A minibinder for a Bacteroidota Cys-tRNA deacylase

The surface our binder covers is a patch of helix, strand and loop, part nonpolar and part charged, on the Cys-tRNA(Pro)/Cys-tRNA(Cys) deacylase from Bacteroidota. Every structure and outcome here is computed; nothing has been measured.

Here is the target: MDKTNAMRLLEKHGIAYDAVPYRYDEADLSVARIAALNDLPEARIFKTLVVRGDKSGPVLAVIPGDASLSFKKLAQASGNRKMRMAPPDELPALTGYVRGGCSPLGTRRALPVFIDAAALDHPRIYVNGGRKGLLLHLAPDALIRLTGATVAPIVSPSPKNHP

And here is the 83-residue starting binder: MVSLKNGYDEEEVVEEAKKYFAGLPLSEEDIKALVKVLLKHYEDVDIQNKLMEALKELGVPPEYYVDVEIEYFRLLRAAQRAQ

Folding the sequences together gives this model.
């Protein structure tokens, strides 16, 4: 079994996890597509986004796969005025991972991690395991403690209609 | 409050918060202060910063910040779902 940096880090710290292989479509690496192909609960699959802040540089934002990042909330939590998504072709240099294989664990260099508070609604969540086709299923508490993640509300709210 | 929209009693929220913070080095007065921050800021985008400011002011040792943060947001999420 070829272990990723993410798996090695979890095992080094004695953290319980399940390695979960998944089918994917190279043309559509979205969490929605992955959840559909594998009959997985999209809301429990957390995507890792690389986001550049004007003061902090790159940070990792870990949010539910069915949610959209709030740049305003992330900027507030991270002490930035402006934030934008890192282009996908910068991901290997910034993280050591490629698009569709970005884990919040075992990045090439330590990056600040921000995780949406919704992660704490679940006893275990899925995050990418450091390569396409691999998810890791683990307790969010363990993920937060290991990465030193800041917990904050960082997702956009659903639109609301007037009655 | 257990439900922030259903006519909460601050003392009831404090008693609920004691369950979440059990085993952490927080006095009853610390817990009351944290609940006041929660009730004042739960709709604010900067609630996480307000939590960190409160922990520093209360003199909570920094090695416990992550654990307090986890339980604080668990309490907040539970109260929001009750709405």
């Amino acid at each position: 079994m070829d272990k990723t940096n993410a798996m090695r880090l979890l095992e080094k710290h004695g953290i319980a996890y399940d390695a979960v292989p998944y089918r994917y479509d190279e043309a559509d690496l979205s969490v929605a597509r992955i959840a559909a192909l594998n009959d997985l609960p999209e809301a429990r699959i957390f995507k890792t986004l690389v986001v550049r802040g004007d003061k902090s540089g790159p940070v990792l934002a870990v949010i539910p796969g069915d949610a959209s990042l709030s740049f305003k909330k992330l900027a507030q939590a991270s002490g930035n005025r402006k934030m934008r998504m890192a282009p996908p072709d910068e991901l290997p240099a910034l993280t050591g991972y490629v698009r569709g294989g970005c884990s919040p664990l075992g990045t090439r260099r330590a990056l600040p991690v921000f995780i949406d508070a919704a992660a704490l609604d679940h006893p275990r969540i899925y995050v990418n395991g450091g390569r396409k086709g691999l998810l890791l299923h683990l307790a969010p508490d363990a993920l937060i403690r290991l990465t030193g993640a800041t917990v904050a509300p960082i997702v956009s709210p659903s639109p609301k209609n007037h009655p | 409050m257990v439900s922030l929209k259903n006519g909460y009693d601050e003392e009831e929220v404090v008693e609920e918060a004691k369950k979440y913070f059990a085993g952490l080095p927080l006095s009853e007065e610390d817990i009351k202060a944290l609940v006041k921050v929660l009730l004042k800021h739960y709709e604010d985008v900067d609630i996480q910063n307000k939590l960190m400011e409160a922990l520093k002011e209360l003199g909570v040792p920094p090695e416990y910040y992550v654990d307090v943060e986890i339980e604080y947001f668990r309490l907040l999420r539970a109260a929001q779902r009750a709405q």

The binder's fourth helix lies across the target's A117, L120, I144 and V151, and forms salt bridges with target residues D121, D141 and R145. A binder loop and the start of helix 3 reach the target's K73, Q76 and P153. Each step makes swaps in the binder and is compared with the reference, the best design so far.

Step 1. I47Y/V66E is predicted to destabilize the complex greatly. In the reference, binder I47 in helix 3 rests on target P153, and V66 in helix 4 on target R145. A glutamate might seem a natural partner for that arginine, but the variant has no reliable placement, so we cannot tell which swap does the harm.

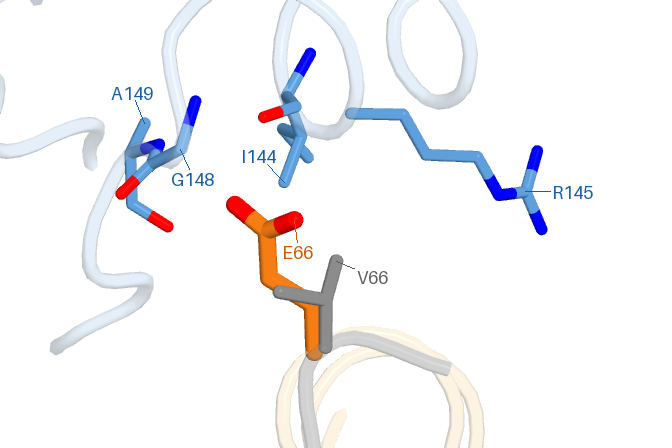
V66E, overlaid on the earlier pose near target I144 and R145, with the old side chain gray, the new one orange and target residues blue. Throughout, dashed lines are the polar contacts of just the one model drawn; the text counts only contacts that most of the models share.

Step 2. With L38M/V45G/L75F, the prediction is a far more stable complex. Binder V45, in the loop, leaned on target K73; the glycine instead makes a backbone hydrogen bond to target Q76. Binder E43 and N49 gain hydrogen bonds to target K73 and A77, though some packing along T150, A152 and P153 goes. Glycine's flexibility may let the loop settle, but M38 and F75, which make no lasting target contact, could also contribute. All three swaps enter the reference.

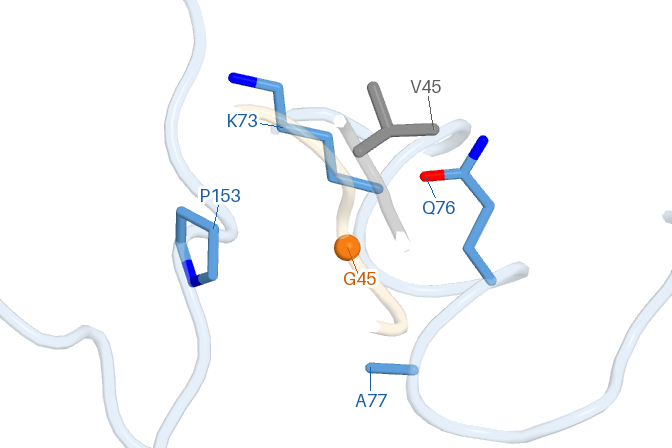
V45G beside target K73, Q76 and A77.

Step 3. Y42L/G45D/F73Y is predicted to destabilize the complex severely. Binder position 42 loses its faint touch on target P153. D45 trades the backbone bond for a salt bridge to target K72, and the hydrogen bonds just gained by binder E43 and N49 disappear. In helix 4, Y73 keeps target V151 and exchanges A152 for A117 and P153. The new contacts seem poor compensation for the loop's lost bonds.

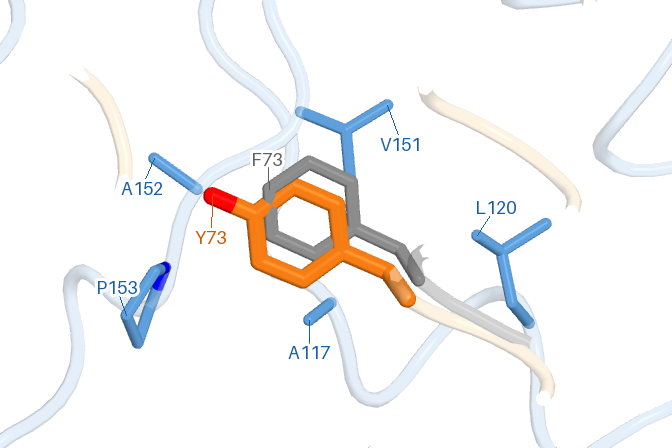
F73Y among target A117, V151, A152 and P153.

Step 4. For D30Q/E63I, a large loss of stability is predicted. Neither binder position, in helices 2 and 4 respectively, has a persistent target contact before or after, yet the binder adopts a different pose. Local contacts don't explain this.

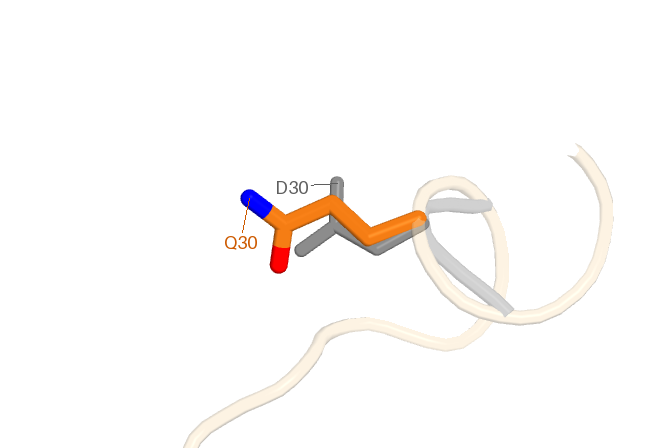
D30Q, with the old binder overlaid on the new pose and no target residue near enough to draw.

Step 5. Y42F/R74M/R77Q is expected to destabilize the complex sharply, and no convincing pose emerges. In the reference, binder R74 pairs with target D141 while lying on L120, and R77 pairs with target D121 while covering A117 and A118. Removing both positive charges is a plausible cause, though the swap at 42 comes along too.

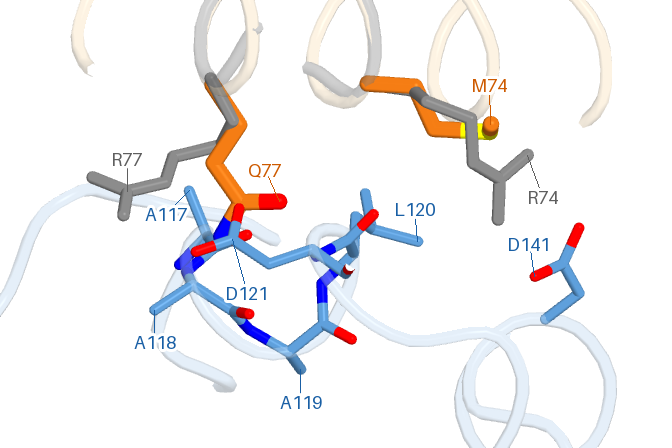
R74M and R77Q, overlaid on the earlier pose near target L120, D121 and D141.

Step 6. G45T/F73A leaves the predicted complex much less stable. The binder's position becomes uncertain, so we can reason only from the reference. Threonine may restrict the loop where it bonds to target Q76, and alanine removes the ring that covered target V151 and A152.

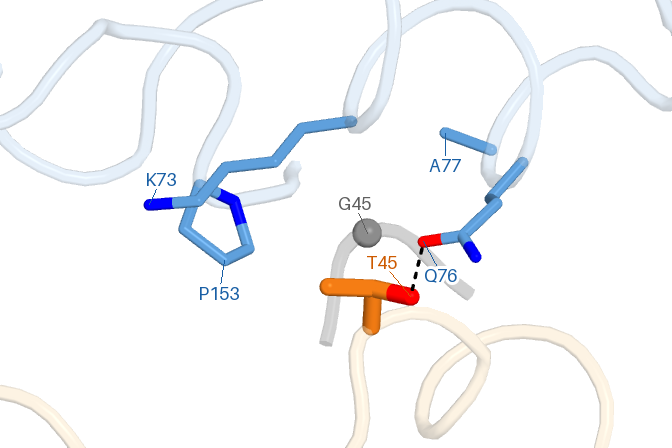
G45T near target K73, Q76 and A77.

Step 7. D46E/G59D/F73Y is predicted to destabilize the complex. Binder D46 sat against target Q76, which the longer glutamate only grazes, while position 59 stays out of steady contact. Y73 adds target A117 to its packing, but binder E43 and N49 lose their hydrogen bonds and I70 slips off target R145. Again, a tyrosine that touches more accompanies a loop that holds less.

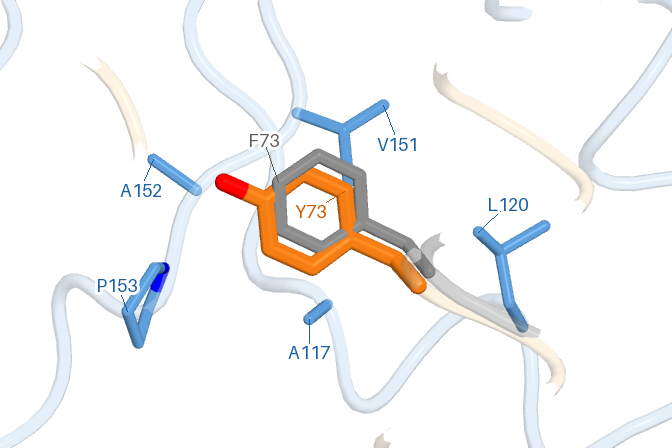
F73Y beside target A117, V151 and A152.

Step 8. A steep fall in predicted stability follows D44N/F73R, with no dependable pose. Binder D44, in the loop, only brushed target Q76 and P153. F73 lay on the nonpolar V151 and A152 of the target, probably a poor home for arginine's charge, although the swaps aren't tested separately.

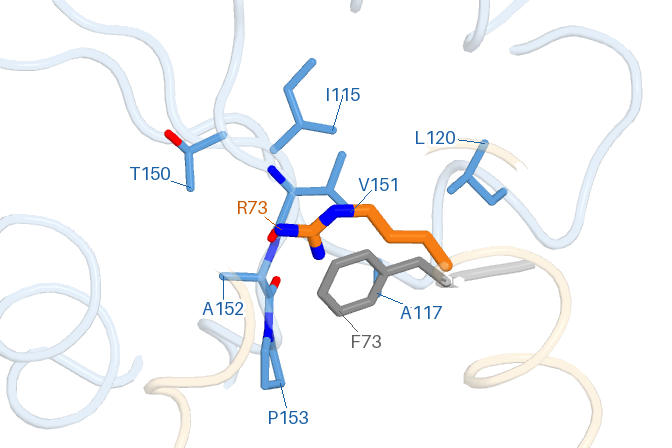
F73R, overlaid on the earlier pose near target A117, L120, V151 and A152.

Step 9. I70V/R77Y should greatly destabilize the complex, according to the prediction. Binder I70 was nestled against target D141, I144 and R145, and R77 paired with target D121. Now the binder sits elsewhere, with V70 on target R109 and Y77 skimming P112. Less bulk at one position and no charge at the other may leave too little to hold the original site.

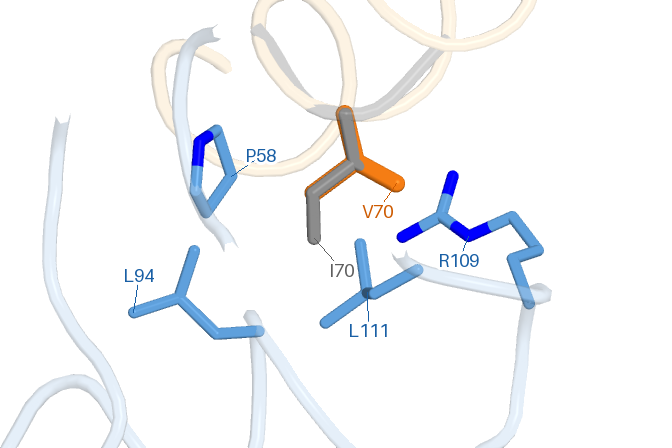
I70V near target R109 and L111, with the old binder overlaid on the new pose.

Step 10. Q48I/R77W is predicted to destabilize the complex heavily. In helix 3, binder position 48 keeps target T150 and exchanges V151 for A77 and A152. W77 still covers target A117 and A118 and hydrogen-bonds to D121, but cannot form the salt bridge. Binder D46 and N49 also lose contacts. Packing and a neutral bond may be no substitute for arginine's charge.

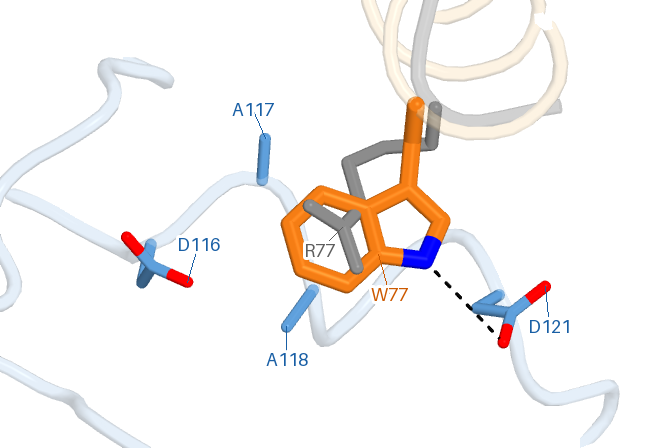
R77W against target A117, A118 and D121.

Step 11. With E43D/D67E/R77Q, the modelled complex is destabilized by a wide margin. The shorter binder D43 loses the backbone bond to target K73. In helix 4, E67 preserves the salt bridge to target R145, although neighbouring V66 loses its hold there. Q77 offers target D121 a hydrogen bond in place of a salt bridge, again pointing to charge without isolating it.

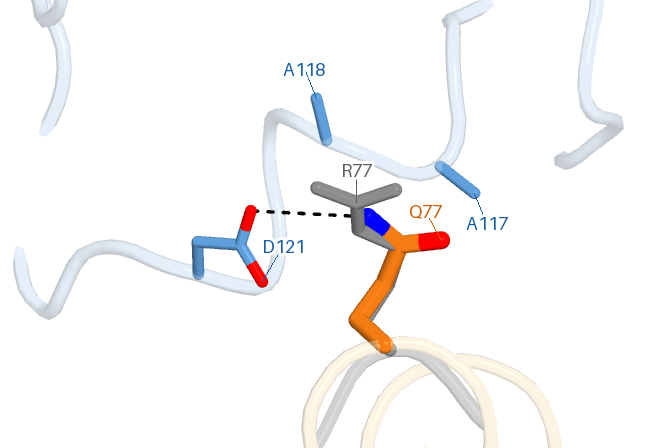
R77Q near target A117, A118 and D121.

Step 12. I47V/I70F brings a major predicted destabilization, and the binder finds no settled position. Both swaps stay hydrophobic, so shape may be the issue. Valine could fall short of target P153, and phenylalanine could crowd the space by target D141, I144 and R145.

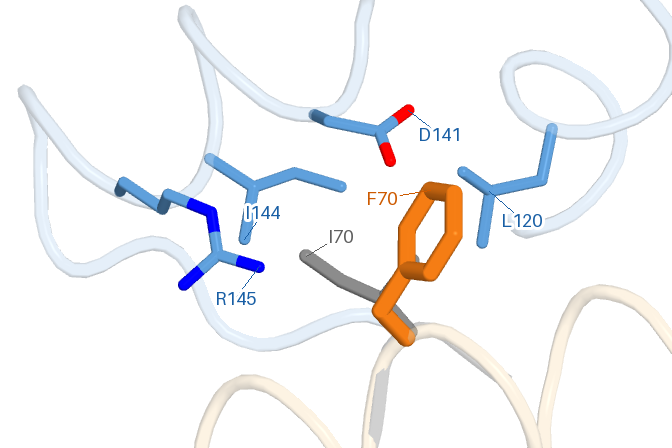
I70F, overlaid on the earlier pose among target L120, D141, I144 and R145.

Step 13. D44S/R77Y is predicted to make the complex far less stable, with no trustworthy pose. Binder D44 had only glancing contacts, whereas R77 had its salt bridge to target D121. Losing that pairing is the likelier explanation, and it fits every replacement tried at 77.

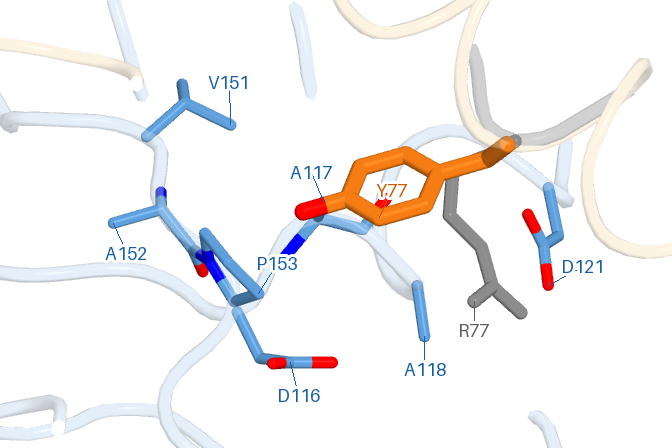
R77Y, overlaid on the earlier pose near target A117, A118 and D121.

Step 14. Y42R/E69L is predicted to stabilize the complex. Binder R42, like the tyrosine, hardly reaches target P153. In helix 4, L69 gives up glutamate's hydrogen bond to the backbone of target V151 but still packs there, and binder Q48 now bonds to that backbone. Binder E43 gains a salt bridge to target K73 and I47 meets A152, while N49 loses its bond to target A77. Leucine may suit the valine better, with Q48 taking over the polar role. Both swaps join the reference.

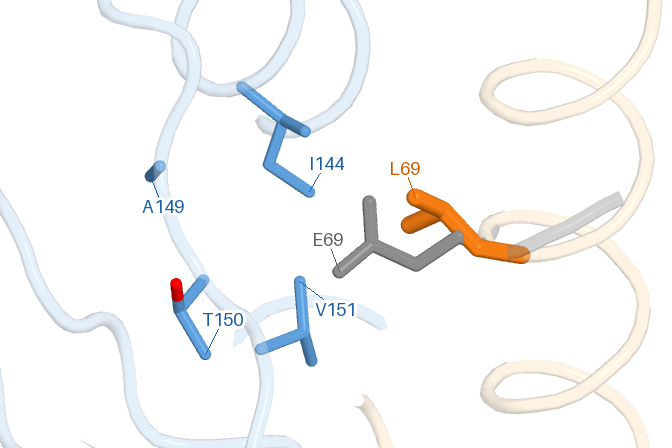
E69L near target I144, T150 and V151.

Step 15. For D30Q/Y72M, the prediction is a more stable complex, and both swaps are carried forward. Neither binder position, in helices 2 and 4, holds a steady target contact before or after, so the interface offers no explanation. D30Q also appeared in step 4, a reminder that a combination's result needn't apply to each member.

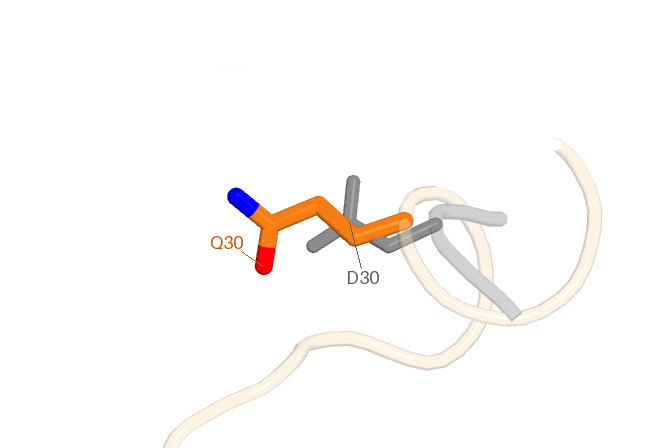
D30Q, with no target residue close enough to show.

Step 16. G45D/F73Y is predicted to destabilize the complex markedly. As in step 3, binder D45 pairs with target K72 at the expense of the backbone bond to Q76. Y73 spreads onto target A117 and P153 and hydrogen-bonds to the backbone of V151. Meanwhile binder E43 and Q48 lose their hydrogen bonds, I47 leaves target A152, and binder E71 approaches the like-charged target D141. The new bonds appear to displace better ones.

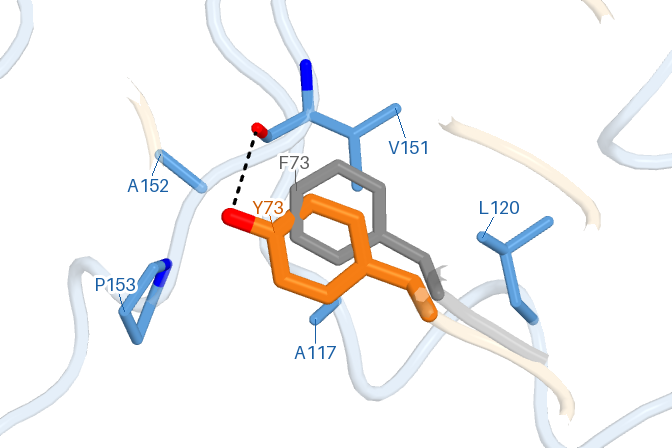
F73Y among target A117, V151 and P153.

Step 17. With E43Y/I47M, predicted stability drops a long way. Binder Y43 scarcely meets target K73, losing the backbone bond, and M47 has no steady contact where isoleucine lay on target A152. Binder Q48 also loses its bond to target V151. Extra packing by binder F73 apparently cannot make up the difference.

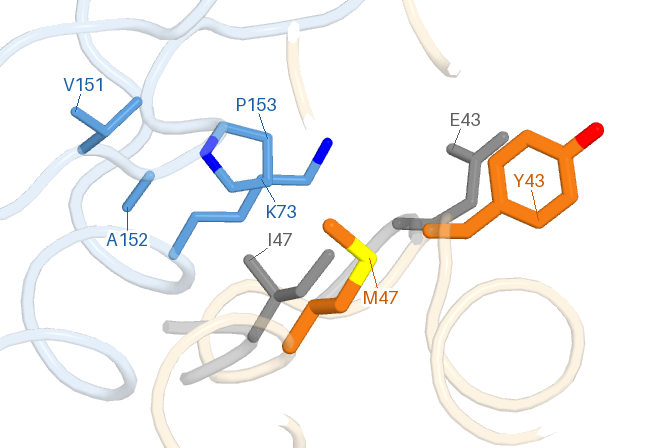
E43Y and I47M near target K73, A152 and P153.

The best design is the reference from step 15, D30Q/L38M/Y42R/V45G/E69L/Y72M/L75F, predicted to form a far more stable complex than the start, with a confidently modelled interface.

Its sequence is: MVSLKNGYDEEEVVEEAKKYFAGLPLSEEQIKALVKVMLKHREDGDIQNKLMEALKELGVPPEYYVDVLIEMFRFLRAAQRAQ

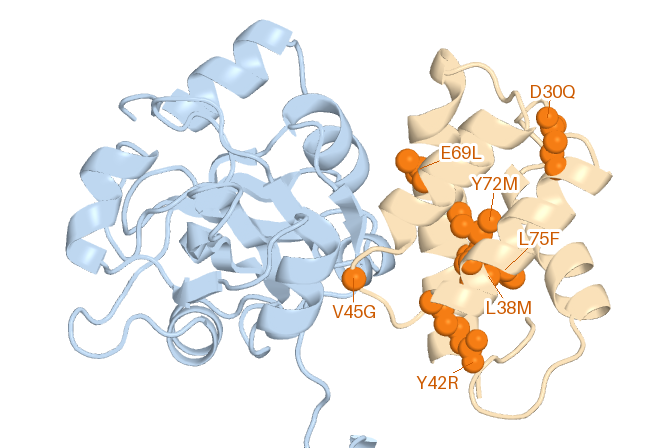
The whole final complex, with the target pale blue, the binder pale orange and side chains that differ from the start as orange spheres.

So what does this target want? Since swaps always came in groups, these preferences are inferences. Along helix 4, the predictions favor complementary charges: binder R74 for target D141, R77 and R81 for target D121, and an acid at 67 for target R145. Among these they favor closely fitted nonpolar side chains, with binder V66 on target R145, I70 against I144 and F73 on V151.

In the loop and helix 3, they favor a small, flexible G45 and a set of hydrogen bonds involving backbone: binder E43 to target K73, G45 to Q76, Q48 to V151 and N49 to A77. Binder D46 rests on target Q76 and I47 on A152. Leucine at 69 is compatible with this arrangement when Q48 bonds to the target strand.

The predictions argue against neutralizing binder R77, resizing I70, replacing I47 or F73, and putting aspartate or threonine at 45. Above all, they favor keeping the loop's hydrogen bonds and the helix's salt bridges together over adding a contact that disturbs either.